# Reading a minibinder's interface with ribosomal protein bS16

The starting design is a 93-residue helical minibinder that lays its first two helices against bacterial small ribosomal subunit protein bS16. None of these binders has been made or assayed, so every structure and binding effect is a prediction.

Target sequence: MAVKLRLKRVGARNTPAYRIVATDGRNPRDGRPKEELGTYEPLSKNEPNFSINLERAEYWLSVGAQPSDTVRSFIRKARRASKAADA

Starting design: GKKLSKAERRRLRRRAEIADLYYQFFRWLDRVERAYARRGLDASEVISELEDLVFAPVFDYLLQGDNPDLDKAVAALRKALAEMKKKVEALIQ

Computed backbone of the complex, before any changes:
Amino acid sequence: MAVKLRLKRVGARNTPAYRIVATDGRNPRDGRPKEELGTYEPLSKNEPNFSINLERAEYWLSVGAQPSDTVRSFIRKARRASKAADA
Amino acid sequence: GKKLSKAERRRLRRRAEIADLYYQFFRWLDRVERAYARRGLDASEVISELEDLVFAPVFDYLLQGDNPDLDKAVAALRKALAEMKKKVEALIQ
Repeated sequence: MAVKLRLKRVGARNTPAYRIVATDGRNPRDGRPKEELGTYEPLSKNEPNFSINLERAEYWLSVGAQPSDTVRSFIRKARRASKAADA
Repeated sequence: GKKLSKAERRRLRRRAEIADLYYQFFRWLDRVERAYARRGLDASEVISELEDLVFAPVFDYLLQGDNPDLDKAVAALRKALAEMKKKVEALIQ
């Protein structure tokens, strides 16, 4: 089974929030993930409105996990921020 | 105090526009889930596809932390919602 990195919807119906999760590809969207990697709140006024544990995301990628296009964008942003902090 | 500049007012309007479009998107997702449930079907895969359809093309414009391009983000989001609406109407009609 391939692990996927994707959004898992949480919160109230009218106040959607998401967890960024590593999950078994056959796991239902509402099932328990292998690991929670972060959060995304599309309606939040905070900047940034997401967080991701980059070290854990990189681990899952290294063992073959497949990120959704959305999570790929989060990882790209986090990588850029990590590089700016090291400079 | 100092009044908001023309640029700052435009930025606030664009942020409100994005929020309204996201509310519309989430209402469409709820419709899809309910329509599938009435047929005894699980909507999880199709909802994930719709989420990627809408979120992914917008994120390069929104996640630019220094200077997000809100005009392009709104345009991309409106386009993605139009495409999603057509797909949803075909799925649940």

On helix 1, Tyr22 and Phe26 cover target Pro42 and Leu43, while Asp30 pairs with target Arg9. Helix 2 sets Phe55 among target Leu7, Tyr18, Tyr40 and Pro42, and brings Asp52, Ala56, Phe59 and Leu63 against the target helix that carries Asp69 through Lys77.

Each mutant is compared with the baseline, the best design so far. Residues belong to the binder unless marked as the target's.

## The middle of helix 2 and its neighbours

What does threonine in place of Ala56 do?

Result: The mutant is predicted to bind more tightly and becomes the baseline. Alanine rests against target Asp69, and threonine also reaches target Thr70, suggesting room for a small branched side chain.

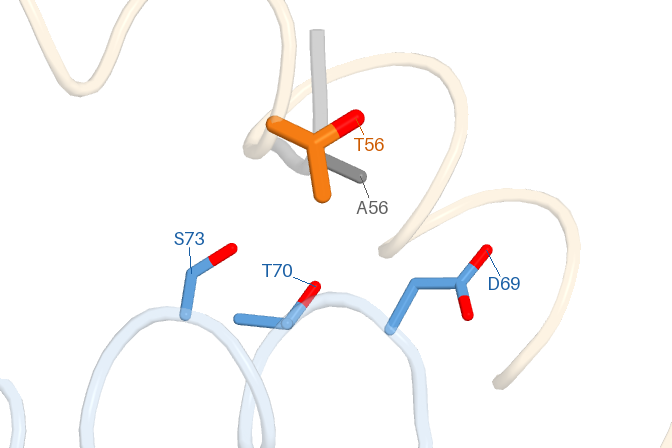
Threonine in place of Ala56, with the old side chain gray, the new one orange, and target Asp69, Thr70 and Ser73 blue. Only one of the repeated predictions is pictured each time, with dashes for its possible hydrogen bonds; the text counts only contacts that most of the models share.

How does the design fare with glutamine in place of Phe55 and tyrosine in place of Thr56?

Result: It is inferior by the score. Gln55 hydrogen-bonds to target Tyr18 but gives up the ring's contacts with target Tyr40, Pro42 and Thr70. Tyr56 trades packing against target Thr70 for a backbone hydrogen bond. Lost aromatic packing is a plausible cause, though neither swap is isolated.

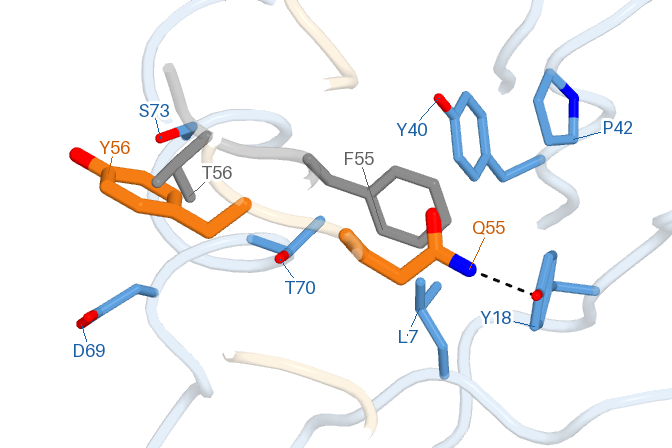
Glutamine in place of Phe55 and tyrosine in place of Thr56, near target Tyr18, Tyr40 and Asp69.

What follows from serine in place of Glu51 and alanine in place of Thr56?

Result: The predicted effect is positive, and both swaps carry forward. Ser51 keeps glutamate's hydrogen bond and packing with target Tyr18, while Ala56 touches target Asp69 and bonds through its backbone to target Thr70. Only Ser51 now differs from the start, so it accounts for the gain over that design, perhaps by holding the tyrosine with a less flexible side chain.

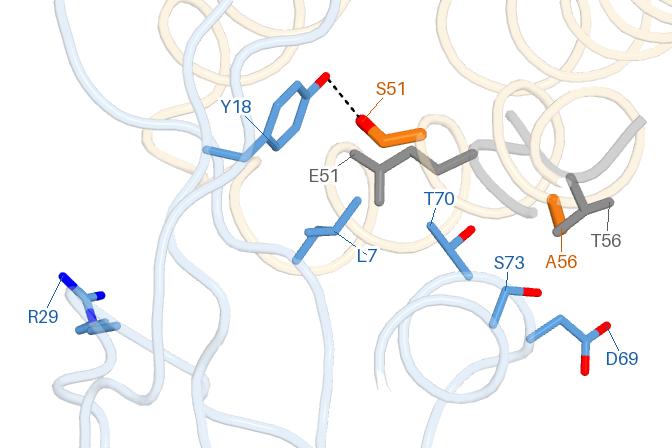
Serine in place of Glu51 and alanine in place of Thr56, near target Tyr18, Asp69 and Thr70.

What about tyrosine in place of Phe26 with leucine in place of Ile47?

Result: Predicted binding is far weaker. Tyr26 keeps target Pro16 but leaves target Pro42 and Leu43 for Tyr18, and Leu47 loses isoleucine's contact with target Arg9. Both swaps look conservative, yet both remove packing.

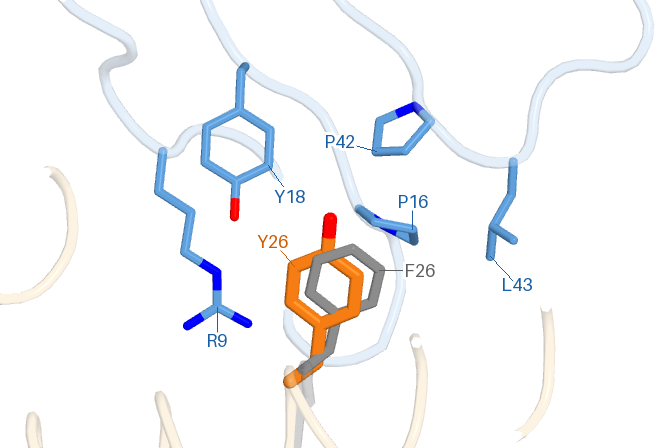
Tyrosine in place of Phe26, near target Pro16, Tyr18, Pro42 and Leu43.

How does leucine in place of Ala56 compare?

Result: This mutant is far inferior by the score. Leu56 still touches target Asp69, but the backbone bond to target Thr70 disappears, as does Asp52's bond to the backbone of target Asp69. The extra bulk probably disturbs the close fit between the helices.

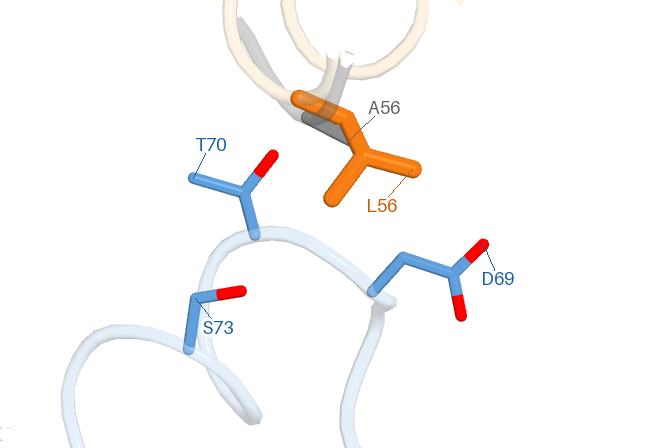
Leucine in place of Ala56, beside target Asp69, Thr70 and Ser73.

## Across both contact helices

What happens with glutamate in place of each of Ser51, Phe55 and Leu63?

Result: The predicted effect is negative. The binder shifts, Glu51 lacks serine's hydrogen bond to target Tyr18, Glu55 loses target Tyr40 and Pro42, and Glu63 leaves target Phe50 and Phe74. Carboxylates are likely poor partners for these largely nonpolar surfaces, but their separate costs are unknown.

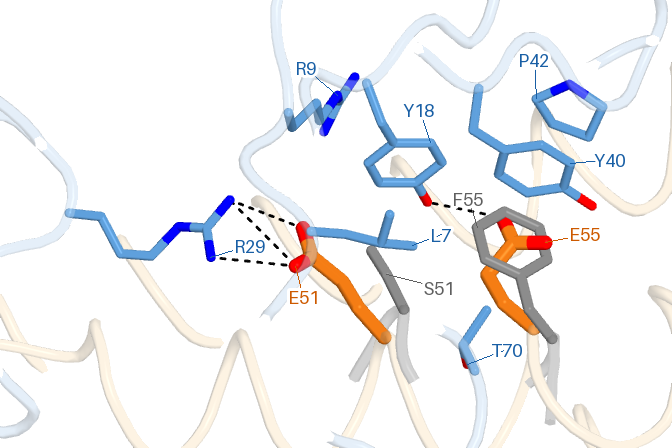
Glutamate in place of Phe55 and Ser51, near target Leu7, Tyr18, Tyr40 and Pro42.

What is the effect of glutamate in place of both Leu29 and Leu63, with histidine in place of Arg78?

Result: Predicted binding is about the same, so the baseline stays. Glu29 replaces packing on target Arg9 with a salt bridge and bonds to target Tyr18, which Ser51 releases. Glu63 leaves target Phe50 and Phe74 for Lys77, close to the like charge of target Glu47. Position 78, on helix 3, has no lasting contact either way. Gains and losses may cancel.

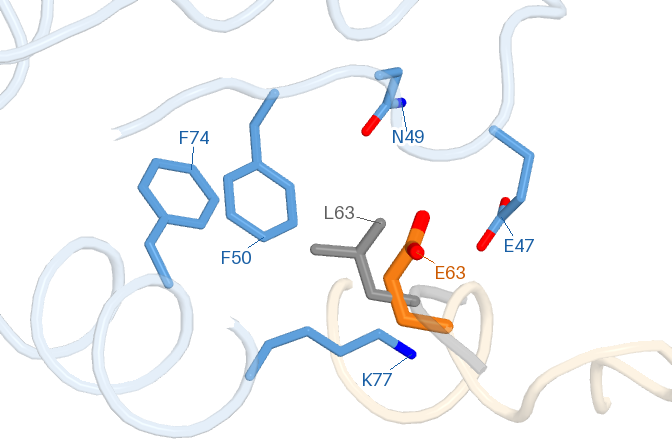
Glutamate in place of Leu63, near target Glu47, Phe50, Phe74 and Lys77.

And methionine in place of Tyr22, with glutamate in place of both Leu29 and Phe55?

Result: The predicted effect is strongly negative. The mutant cannot be placed reliably on the target, so its contacts are unknown. In the baseline, Tyr22 and Phe55 both press on target Pro42, and removing both rings may undermine the nonpolar centre of the interface.

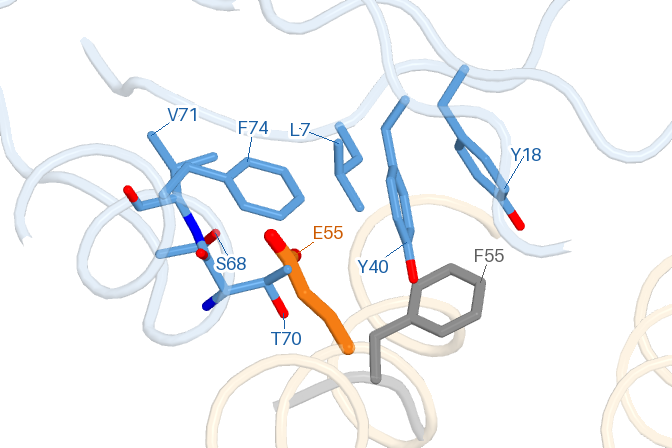
Glutamate in place of Phe55, overlaid on the baseline pose near target Leu7, Tyr18 and Tyr40.

How do leucine in place of Asp52 and glutamate in place of Asp60 affect the design?

Result: It is predicted to bind much more weakly, with no dependable binding arrangement. The baseline's Asp52 hydrogen-bonds to target Ser68 and Thr70 and to the backbone of target Asp69 and Thr70, while Asp60 pairs with target Arg76. Leucine's side chain cannot make hydrogen bonds, so it is the likelier cause, although the swaps are not separated.

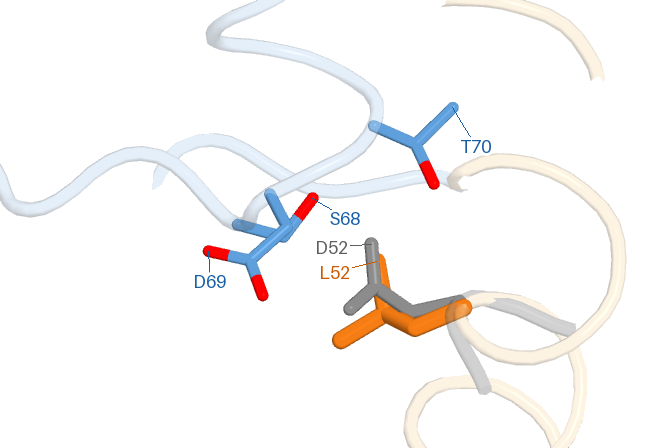
Leucine in place of Asp52, overlaid on the baseline pose beside target Ser68, Asp69 and Thr70.

## Helix 1 and the target's arginines

What does aspartate in place of Leu29 do?

Result: By the score, it is far inferior. A salt bridge to target Arg9 replaces leucine's packing on that residue. Glutamate makes the same pairing in a mutant with no net change, so charge alone is an incomplete explanation. The shorter aspartate may fit less well, and it also tends to destabilize helices.

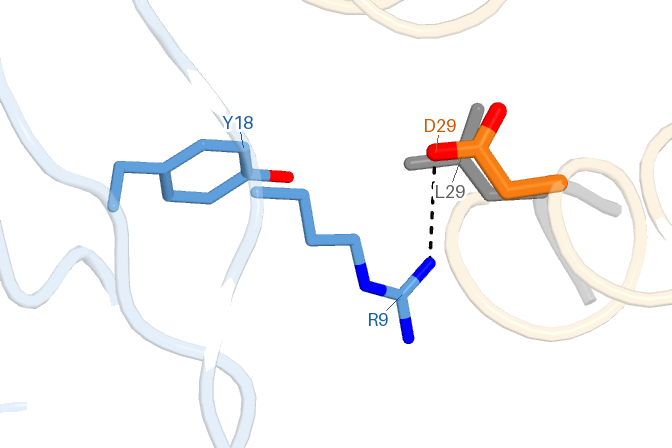
Aspartate in place of Leu29, near target Arg9 and Tyr18.

What changes with glutamate in place of Asp30?

Result: The predicted effect is roughly neutral, and Asp30 stays. The salt bridge moves from target Arg9 to target Arg13, and Leu29 loses touch with target Arg9. One ion pair appears to substitute for the other.

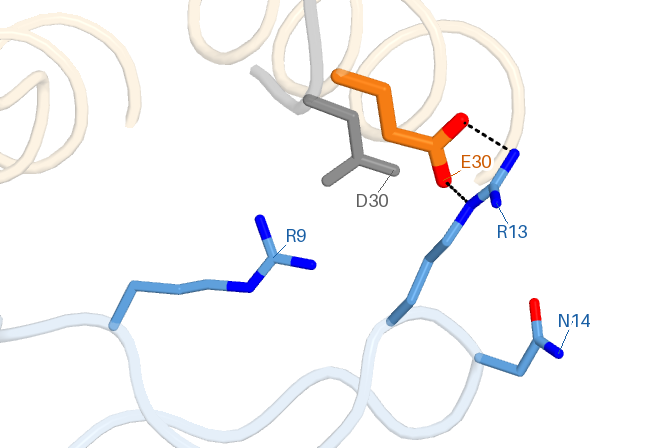
Glutamate in place of Asp30, near target Arg9, Arg13 and Asn14.

## Along helix 2, from target strand to target helix

How does histidine in place of Phe59 fare?

Result: The mutant is superior by the score and takes over as the baseline. Histidine preserves the packing against target Ser73 and Phe74, adds target Tyr40, and hydrogen-bonds to both the tyrosine and the serine. A smaller, polar ring seems to suit this hydroxyl-lined patch.

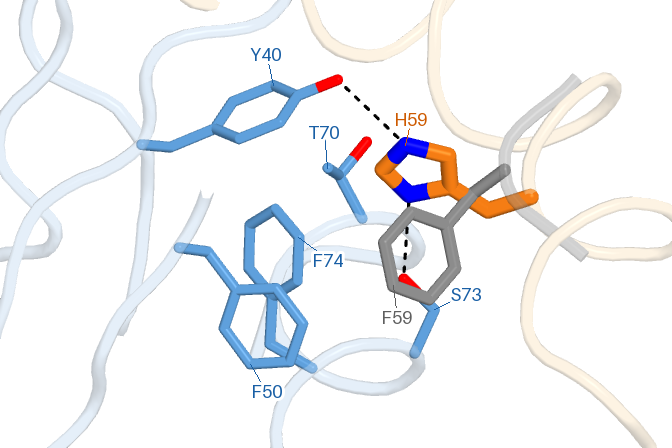
Histidine in place of Phe59, among target Tyr40, Ser73 and Phe74.

What comes of aspartate in place of Ser48?

Result: Binding is predicted to weaken. Serine's hydrogen bond to the backbone of target Leu7 gives way to a salt bridge with target Arg6 and a bond to the backbone of target Arg9. These may not repay the cost of stripping water from a carboxylate.

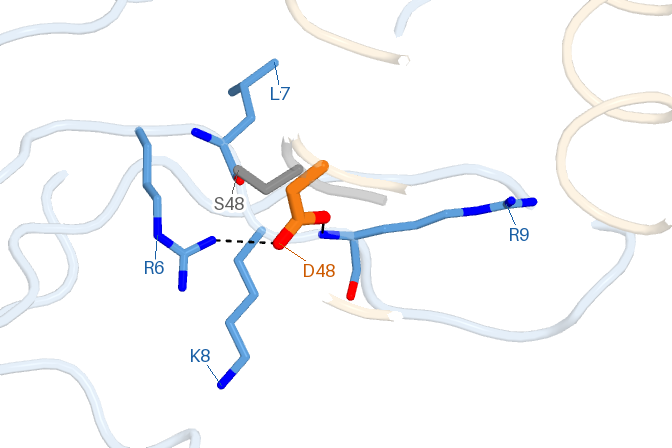
Aspartate in place of Ser48, beside target Arg6, Leu7, Lys8 and Arg9.

What about arginine in place of Tyr23, aspartate in place of Glu45 and leucine in place of His59?

Result: Tighter binding is predicted, and all three swaps enter the baseline. Arg23 rests on target Leu43, where tyrosine has no consistent contact. Whereas Glu45 only grazes target Arg6, Asp45 forms a salt bridge with it and touches target Arg26. Leu59 keeps only target Phe74, giving up histidine's hydrogen bonds. The gain belongs to the combination.

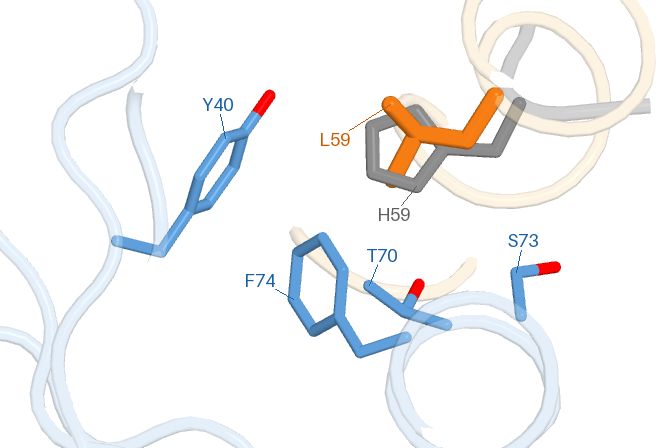
Leucine in place of His59, near target Tyr40, Ser73 and Phe74.

What is the effect of asparagine in place of Asp52?

Result: The two designs are about level by the score, so aspartate remains. Asparagine loses the bond to target Ser68 but keeps those to target Thr70 and the backbone of target Asp69 and Thr70. It also removes a like charge beside target Asp69. Hydrogen bonding appears to matter more here than charge.

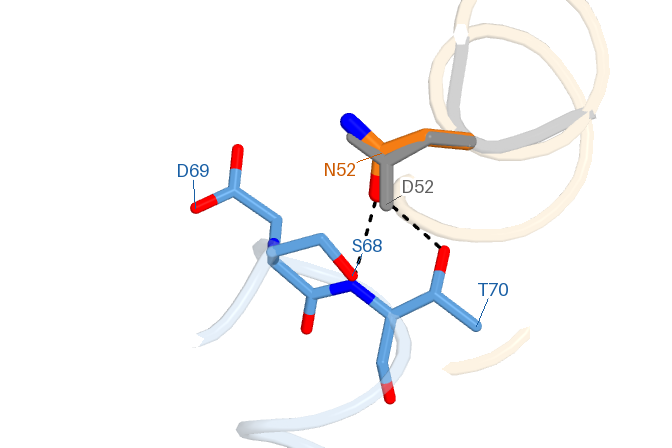
Asparagine in place of Asp52, beside target Ser68, Asp69 and Thr70.

## The nonpolar centre and its rim

How does a mutant with leucine in place of Ala19, tryptophan in place of Leu29 and isoleucine in place of Phe55 compare?

Result: It is predicted to bind far more weakly. Leu19 makes fuller contact with target Leu43, and Trp29 stays on target Arg9. Ile55, however, loses target Leu7 and Pro42 while picking up Thr70, and Phe26 also loses target Pro42. A branched side chain may be unable to cover the ring's surface, though the other swaps could contribute.

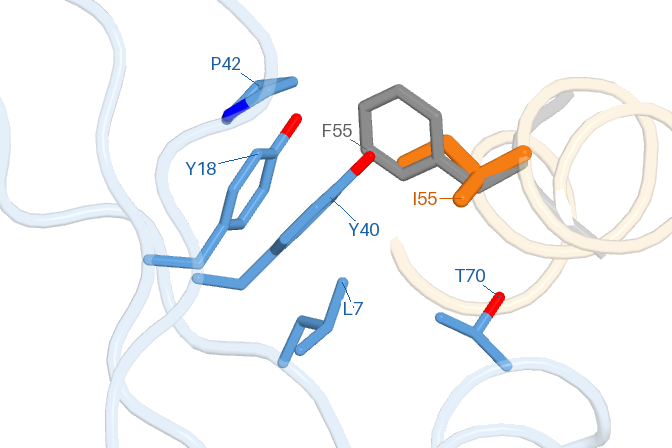
Isoleucine in place of Phe55, among target Leu7, Tyr18, Tyr40 and Pro42.

What happens with tyrosine in place of Asp45 and tryptophan in place of Ala56?

Result: The pair has a negative predicted effect. Tyr45 forfeits the salt bridge and merely brushes target Arg6 and Pro28. Trp56 retains alanine's contacts and adds packing on target Thr70. Either the missing charge or the added bulk could be responsible.

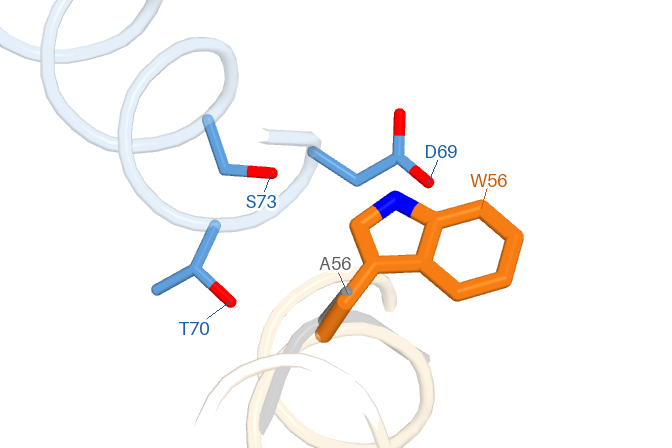
Tryptophan in place of Ala56, beside target Asp69, Thr70 and Ser73.

What do lysine in place of Glu33 and phenylalanine in place of Leu63 change?

Result: Predicted binding hardly moves, and neither swap is kept. Position 33 makes no stable contact with either charge. Phe63 meets target Phe50, Ser73, Phe74 and Lys77 as leucine does, while Leu29 and Asp30 lose their hold on target Arg9.

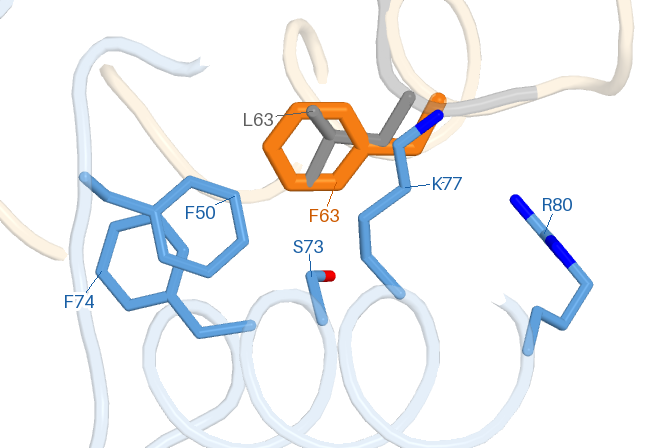
Phenylalanine in place of Leu63, near target Phe50, Phe74 and Lys77.

How do threonine in place of Ser48 and phenylalanine in place of Leu59 fare?

Result: The mutant is inferior by the score. Thr48 keeps the bond to the backbone of target Leu7 and adds packing on target Arg6. Phe59 reaches target Tyr40, Thr70 and Ser73 as well as Phe74. However, Asp52 loses its bond to the backbone of target Asp69, and Leu63 leaves target Lys77, so the larger side chains may displace their neighbours.

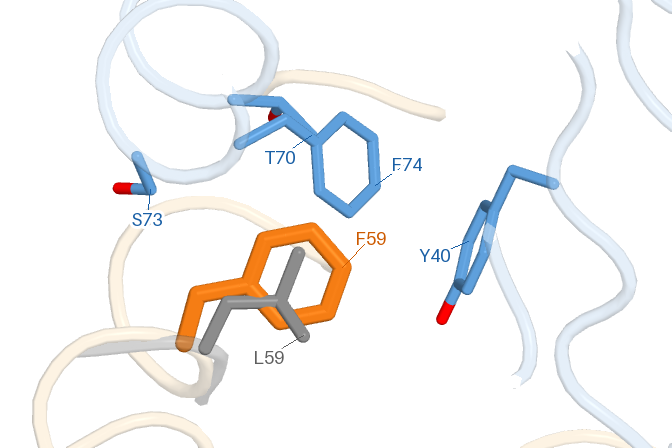
Phenylalanine in place of Leu59, among target Tyr40, Thr70, Ser73 and Phe74.

## The whole interface

The best design is the baseline carrying arginine in place of Tyr23, aspartate in place of Glu45, serine in place of Glu51 and leucine in place of Phe59. It is far superior to the start by the score, and its interface is modelled with confidence.

Final design: GKKLSKAERRRLRRRAEIADLYRQFFRWLDRVERAYARRGLDASDVISELSDLVFAPVLDYLLQGDNPDLDKAVAALRKALAEMKKKVEALIQ

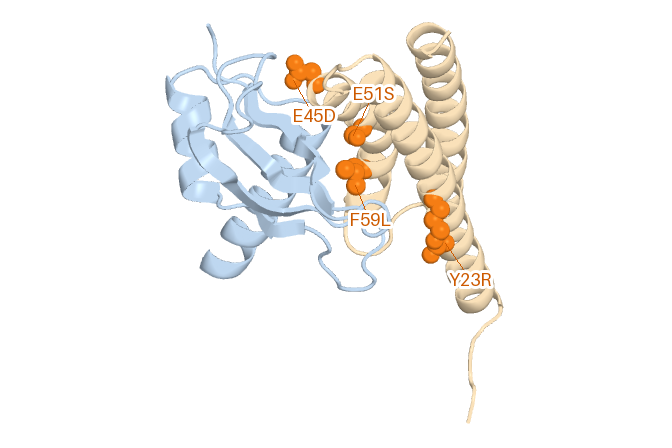
The final complex, with the target pale blue, the binder pale orange and side chains that differ from the start as orange spheres.

The predictions favor an aromatic centre, with Phe55 against target Leu7, Tyr18, Tyr40 and Pro42, and Tyr22 and Phe26 over target Pro42 and Leu43. Every mutant that replaces one of these rings fares worse, though always alongside other swaps. Leucine suits position 29 against target Arg9, and either leucine or phenylalanine appears to fit position 63.

Around that centre, they favor short polar side chains: serine at 48 for the backbone of target Leu7, serine at 51 for target Tyr18, and aspartate or asparagine at 52 for target Asp69 and Thr70. In the best design, aspartates at 30, 45 and 60 pair with target Arg9, Arg6 and Arg76, respectively. Position 56 does best with alanine or threonine. At 59, histidine outperforms phenylalanine, and leucine belongs to the best combination.

They argue against bulk at 56, aspartate at 29 or 48, and probably a nonpolar side chain at 52. On this arginine-rich surface, a new salt bridge can still weaken predicted binding when it replaces existing packing or a well-placed hydrogen bond.